Biochemist: The target is a rhodanese domain-containing protein from Wallemia: MNFVQYKDIKPLTEAPTEDKVLIDVREPNEVIQGSIPSSYNLPLSKFEHALDLDDAEFKNLYGFNNPASGNDHKRDSIFFCLSGKRAAIACDLATKRGIKNIHNYQGSYADWLANEQAREQKALD

The starting nanobody, numbered sequentially along its chain, is: QVQLQESGGGLVQAGGSLRLSCAASGSIASDGFTTWYRQAPGKQREWVATMDSDGDAFYASSVEGRFTLSRDNAKNTVYLQMNSLKPEDTAVYYCNLFSGLRLYWGQGTQVTVSS

The two are predicted to dock like this:
């Protein structure tokens, strides 16, 4: 498991690729208030069950390829939540399922907001 | 309306220690949590550590094992104990509070670590 920072996340929001997926593990009622652009929501409360779904059902429900799929060993999975706590749990669960290329955006959505606010303020100077 | 005041910065020799304080005034929501950031001249602001609303602490790898968060709820203050300081820890340290879906920033406190 690797840690990633805002500088690693920002380019993915501007130029998404299929080999890197941003996964918001917050609950849907939090996500409707805002999330990182180009991210997908897989709530921690659904996490273990979702990984057991077949690939077609997972894709239909969550919009991205099941990272637990046997043929998906090259994709980077980047987990975040609000503060980092739920993302760490998701990373641990994913590791126990044998998922590879796991990244934790430890500062999570709060860090994203802080950096976006600072960037917007600098642009107004 | 919440205001944050950092304190405890200063000049210290490498290997030394400092304790930063982030004191909040005003009403803080029960889900509020505090993050420390730092910014060295010419560098991007760097996430350092977060204390969540449950009191669990998370650290950047560059400071883990050397920095420790603690909290005094009666004073609405979060502390960052910085041990084994290195010249690369030199920066302005900012506290940030997430509360009620809003972000609040302190003014920053300078930490300078000489070799």

All structures and outcomes here are computed, with no experiment behind them.

The first trial makes F58E and L103Y in the binder. What happens?

Structural biologist: F58, in CDR2, rests against target K85, and L103, in CDR3, against the target's helical L113 and A114. The pair scores below the starting design, which remains our baseline. No reliable binding pose emerges, so contacts cannot explain why.

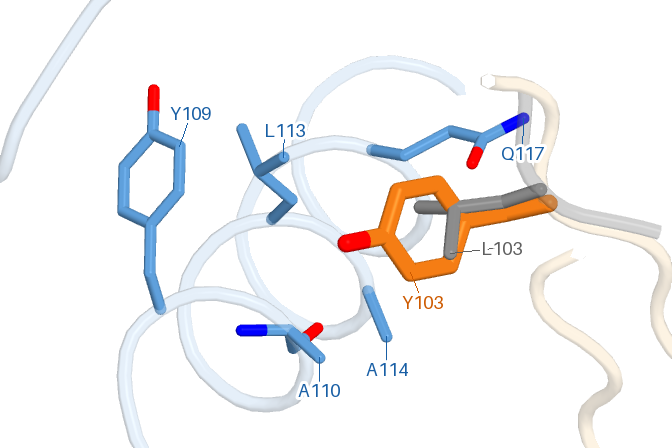
Binder edit L103Y near target L113 and A114, with the old side chain gray, the new one orange and target residues blue. Each close-up shows one of several predicted models, with close polar atoms joined by dashes; the text follows the consensus of the predictions, so the two can differ.

Biochemist: What about F33Y with L103Q?

Structural biologist: F33, in CDR1, touches target L82, S83 and A110, while L103 meets target L113 and A114. This variant underperforms in silico, and its placement is uncertain. Both edits add polarity against largely nonpolar surfaces, which may be the cost.

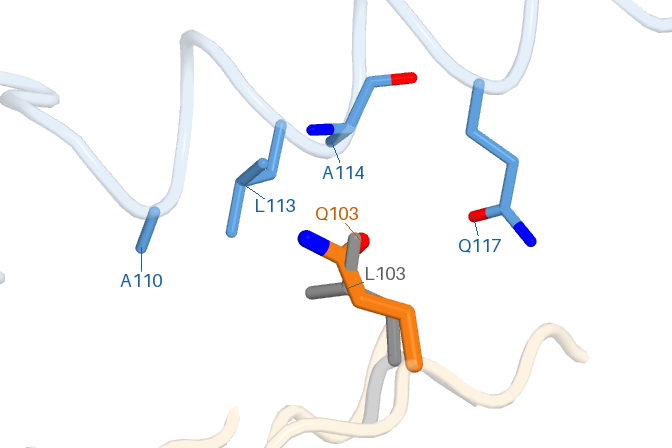
Binder edit L103Q beside target A110, L113, A114 and Q117.

Biochemist: And D54W with F98V?

Structural biologist: D54, in CDR2, forms a salt bridge with target K85, and F98, in CDR3, lies against target L82. The edits are predicted to weaken binding. There is no dependable pose, but losing either the charge or the ring's broad surface could matter.

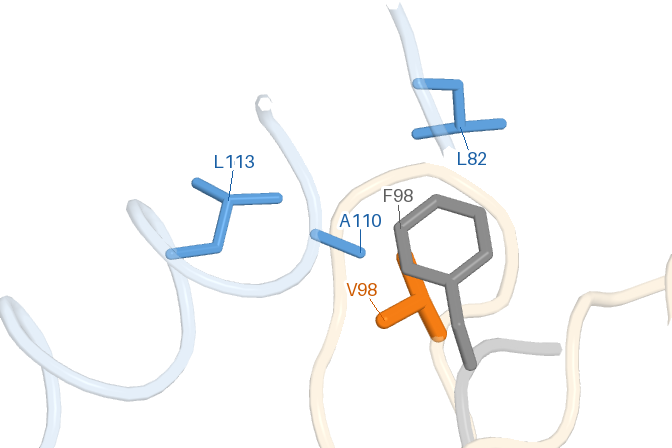
Binder edit F98V near target L82, A110 and L113.

Biochemist: How does F33Y fare alongside D54N?

Structural biologist: F33 covers target L82, S83 and A110, and D54 pairs with target K85. The design comes out behind in the prediction, without a settled pose. Shapes change little here, so the added hydroxyl or the missing charge may be responsible.

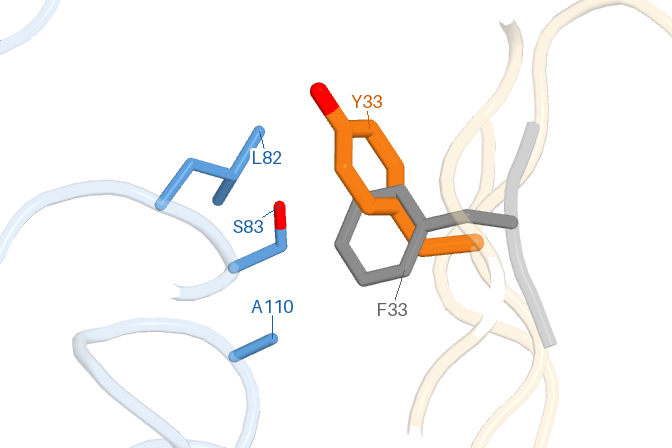
Binder edit F33Y beside target L82, S83 and A110.

Biochemist: What do F98Y and L103F do together?

Structural biologist: These CDR3 positions touch the target at L82 and at L113 and A114, respectively. The variant is inferior by the score. Both side chains grow, so crowding is possible, though the complex is too uncertain to show it.

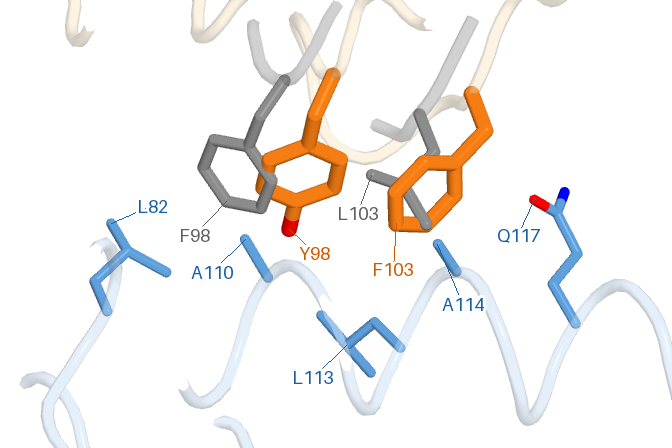
Binder edits L103F and F98Y near target L82, L113 and A114.

Biochemist: And L103Y alone?

Structural biologist: It replaces the leucine lying on target L113 and A114, and it scores below the baseline. No trustworthy contacts emerge, but this time the loss belongs to one edit. A large aromatic side chain may fit this helix poorly.

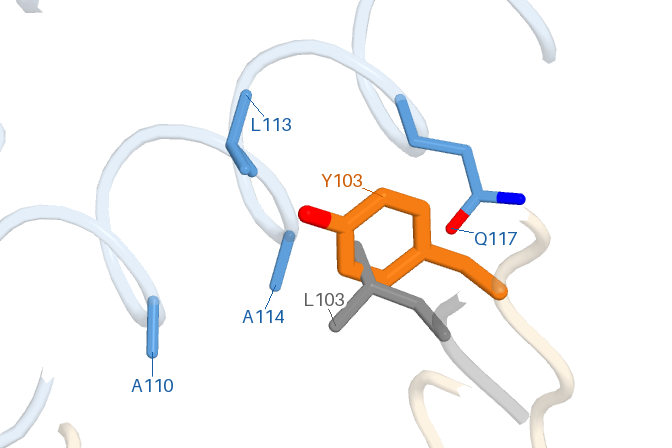
Binder edit L103Y beside target A110, L113, A114 and Q117.

Biochemist: What happens with D52S and L103F?

Structural biologist: D52, in CDR2, only grazes target S83 and K85, while L103 sits on target L113 and A114. The combination underperforms in silico and cannot be placed reliably. That fits a dislike of rings at binder position 103, although D52S could contribute.

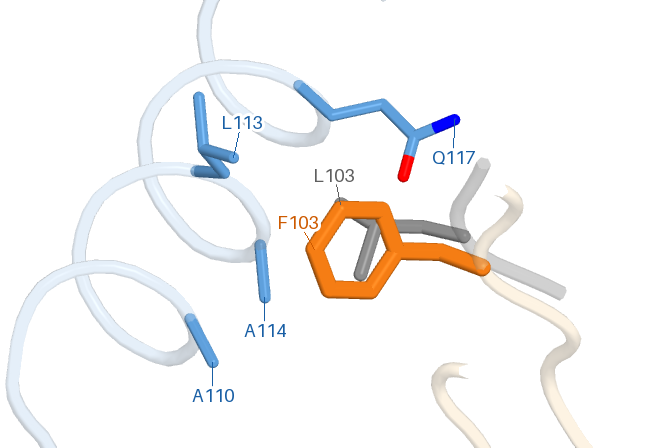
Binder edit L103F near target L113, A114 and Q117.

Biochemist: How about D52N with F98I?

Structural biologist: D52 brushes target S83 and K85, and F98 contacts target L82. Binding is predicted to weaken. A charge and an aromatic ring disappear together, and with no clear pose I cannot separate their effects.

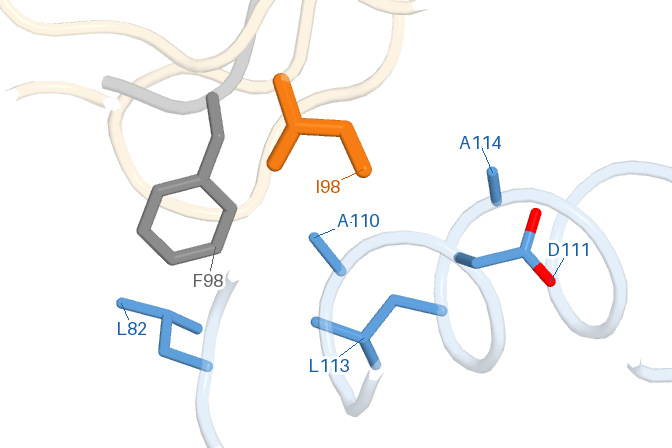
Binder edit F98I near target L82, A110 and L113.

Biochemist: And F33N with L103E?

Structural biologist: F33 meets target L82, S83 and A110, and L103 meets target L113 and A114. This pair comes out behind in the prediction. Its geometry is unresolved, but an amide and a carboxylate are probably poor substitutes for two hydrophobic contacts.

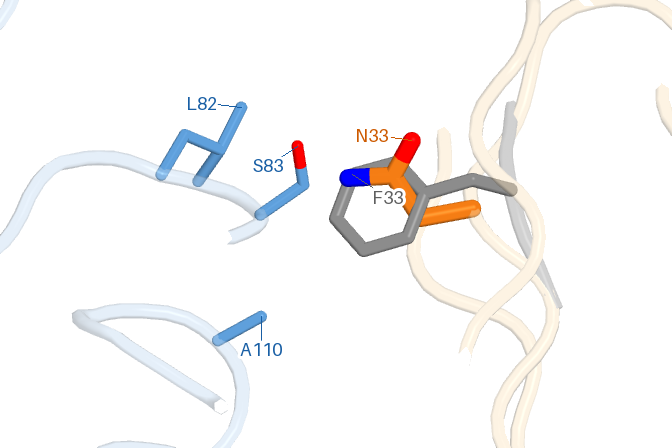
Binder edit F33N, with the variant laid onto the earlier design's pose, near target L82, S83 and A110.

Biochemist: What comes of D56S and F98L?

Structural biologist: D56, in CDR2, makes another salt bridge to target K85, and F98 leans on target L82. The result is inferior by the score, so the starting design is still the baseline. Either the lost charge or the lost ring could be responsible, and there is no reliable pose to consult.

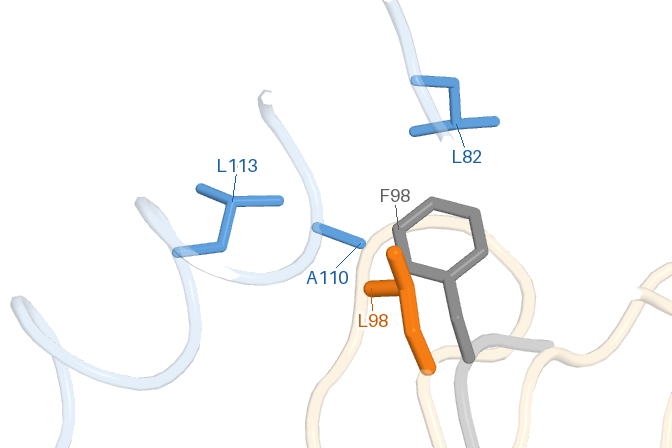
Binder edit F98L beside target L82, A110 and L113.

Biochemist: What about G32S with F33V, both in CDR1?

Structural biologist: G32 has no consistent target contact, and F33 touches target L82, S83 and A110. This design scores far above the baseline and replaces it. S32 still makes no steady contact, while V33 keeps target L82 and S83 but loses A110. Elsewhere, binder F98 now reaches target L113, and binder D56 settles against target K85. The smaller valine may let neighboring loops sit closer, and serine may stiffen CDR1, but neither edit can take sole credit.

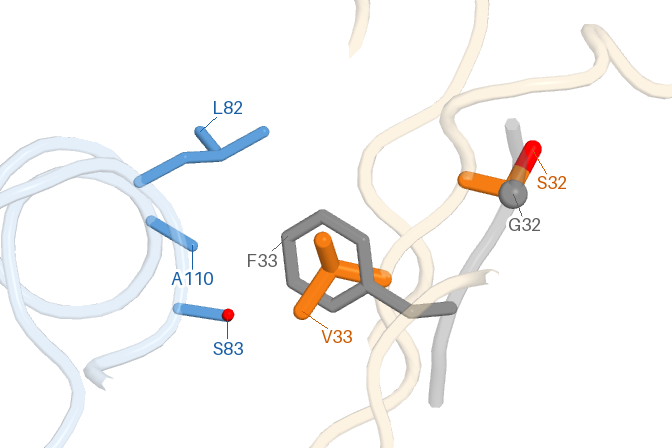
Binder edits F33V and G32S with target L82, S83 and A110.

Biochemist: On that baseline, what does Y59L do?

Structural biologist: Y59, in CDR2, hydrogen-bonds through its backbone to target Q106. The variant is about level in the prediction, so the tyrosine stays. L59 only skims target Q106, suggesting that neither the ring nor that bond contributes much.

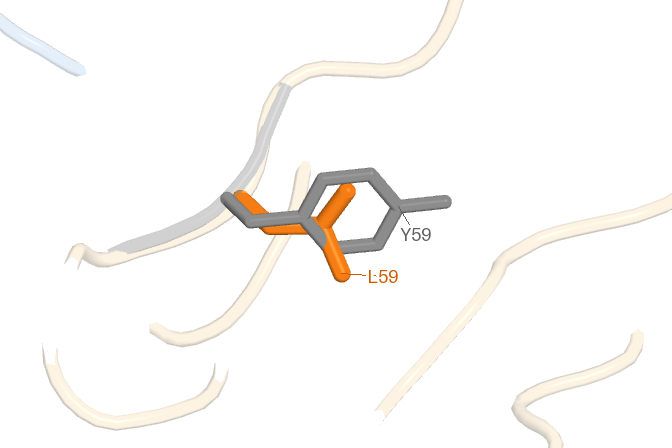
Binder edit Y59L, with no target residue close enough to be drawn.

Biochemist: And D52Y?

Structural biologist: D52 lightly touches target S83 and K85. The edit is predicted to weaken binding greatly and is dropped. No convincing pose remains. Perhaps tyrosine is too bulky beside this target loop, since a residue that makes little contact can still have little room to grow.

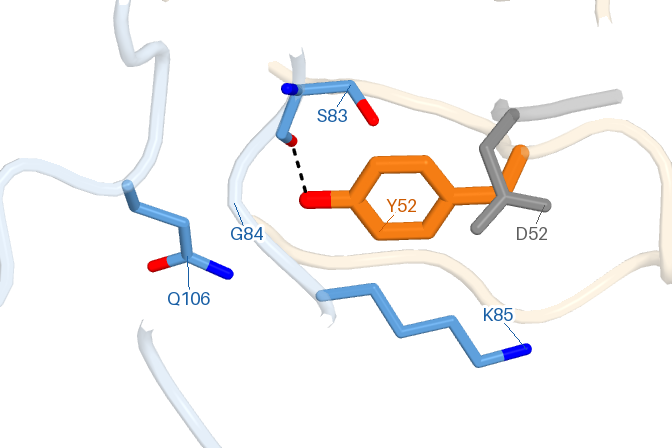
Binder edit D52Y near target S83, G84, K85 and Q106.

Biochemist: How do V33F and F98Y fare?

Structural biologist: V33 contacts target L82 and S83, and F98 spans target L82 and L113. The pair underperforms the baseline in silico and is not kept. The restored F33 regains target A110, but Y98 loses target L113. Binder L103 trades target Q117 for A114, while binder Y37 and D56 lose their packing against target A114 and K85, respectively. The added bulk may shift how the whole nanobody sits.

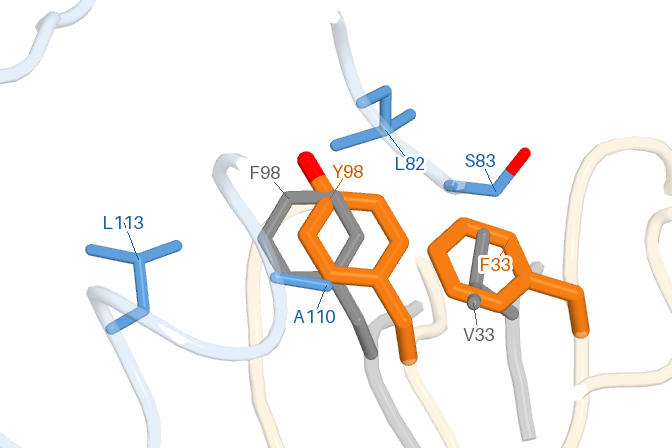
Binder edits V33F and F98Y near target L82, S83, A110 and L113.

Biochemist: What does L103I do?

Structural biologist: In the baseline, L103 lies against target L113 and Q117. The edit comes out ahead in the prediction and is carried forward. I103 touches target L113, A114 and Q117, and its backbone hydrogen-bonds to that glutamine. Binder V33 gains target A110, while binder Y59 loses its bond to target Q106. Isoleucine branches nearer the backbone than leucine, which probably suits the helix without adding volume.

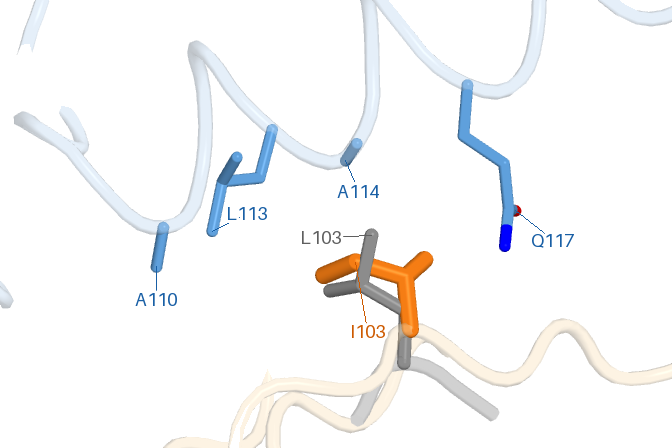
Binder edit L103I beside target L113, A114 and Q117.

Biochemist: And V33Y with R102K?

Structural biologist: V33 now meets target L82, S83 and A110, whereas R102, in CDR3, has no lasting target contact. The variant scores far below the baseline and lacks a dependable pose. I suspect the large tyrosine, because it replaces a contact residue, but the lysine's effect is not isolated.

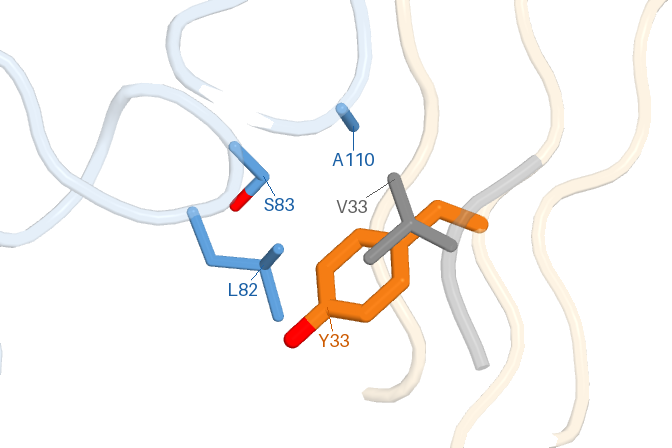
Binder edit V33Y near target L82, S83 and A110.

Biochemist: What about I103Q?

Structural biologist: I103 covers target L113, A114 and Q117, with its backbone bonded to the last. Glutamine is far inferior by the score, so isoleucine stays. Q103 touches the same residues and hydrogen-bonds to the backbone of target A110, but the bond to target Q117 is gone. The new bond probably fails to repay the cost of taking an amide out of water.

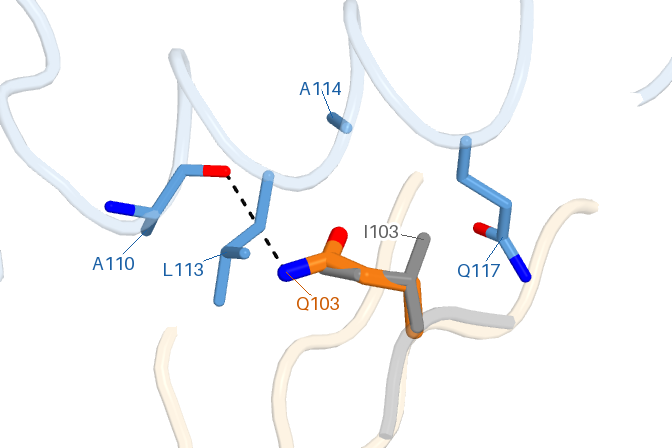
Binder edit I103Q beside target A110, L113, A114 and Q117.

Biochemist: How does D56S do with N96T?

Structural biologist: D56 lies against target K85 and forms a salt bridge with it, while N96, in CDR3, just brushes target A114. The pair outperforms the baseline in silico, and both edits are kept. S56 hardly reaches target K85, and T96 has no steady contact. However, binder T50 and D52 now press against target S83, with D52 also hydrogen-bonding to it, while binder W105 loses its bond to target Q117. A closer fit of CDR2 around target S83 may outweigh the lost salt bridge, though either edit could drive that.

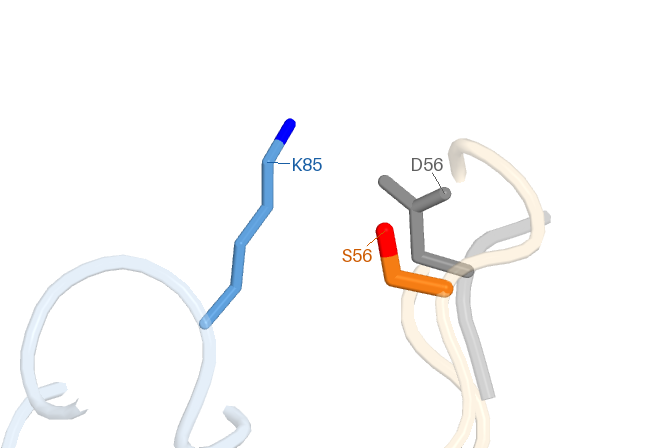
Binder edit D56S beside target K85.

Biochemist: Which design is best overall?

Structural biologist: The one carrying G32S, F33V, D56S, N96T and L103I. It scores far above the start, and its interface is confidently predicted. Its sequence is: QVQLQESGGGLVQAGGSLRLSCAASGSIASDSVTTWYRQAPGKQREWVATMDSDGSAFYASSVEGRFTLSRDNAKNTVYLQMNSLKPEDTAVYYCTLFSGLRIYWGQGTQVTVSS

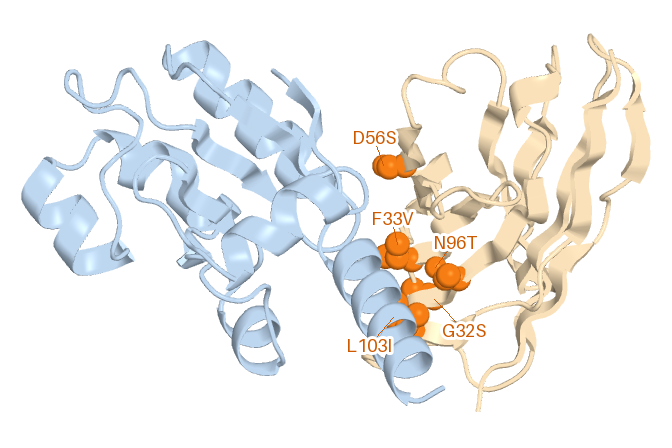
The whole final complex, with the target pale blue, the binder pale orange and side chains that differ from the start as orange spheres.

Biochemist: So what does this target want from a binder?

Structural biologist: The predictions favor hydrophobic side chains of closely matched size. The clearest case is isoleucine at binder position 103, against target L113, A114 and Q117. They also favor a compact valine at binder 33, introduced together with serine at 32, against target L82, S83 and A110. Binder F98 spans target L82 and L113, and every replacement falls behind, though always alongside another edit.

At the target's S83 to K85 loop, the favored design uses short polar residues: binder T50 and D52 meet the serine, and binder D54 pairs with the lysine. A second acid at binder 56 appears dispensable in this setting. Binder F58 adds a ring against target G84 and K85.

The modelled interface also draws on the framework, with binder Y37 on target D111 and A114, binder R45 on target N115, binder W47 on target Q106 and G107, and binder W105 on target A114. In CDR3, L101 touches target Q33. No trial varies these positions.

In the binder, the predictions argue most directly against tyrosine at 52 and against tyrosine or glutamine at 103. From paired edits only, they also discourage rings or asparagine at 33, phenylalanine or glutamate at 103, and removing the acid at 54.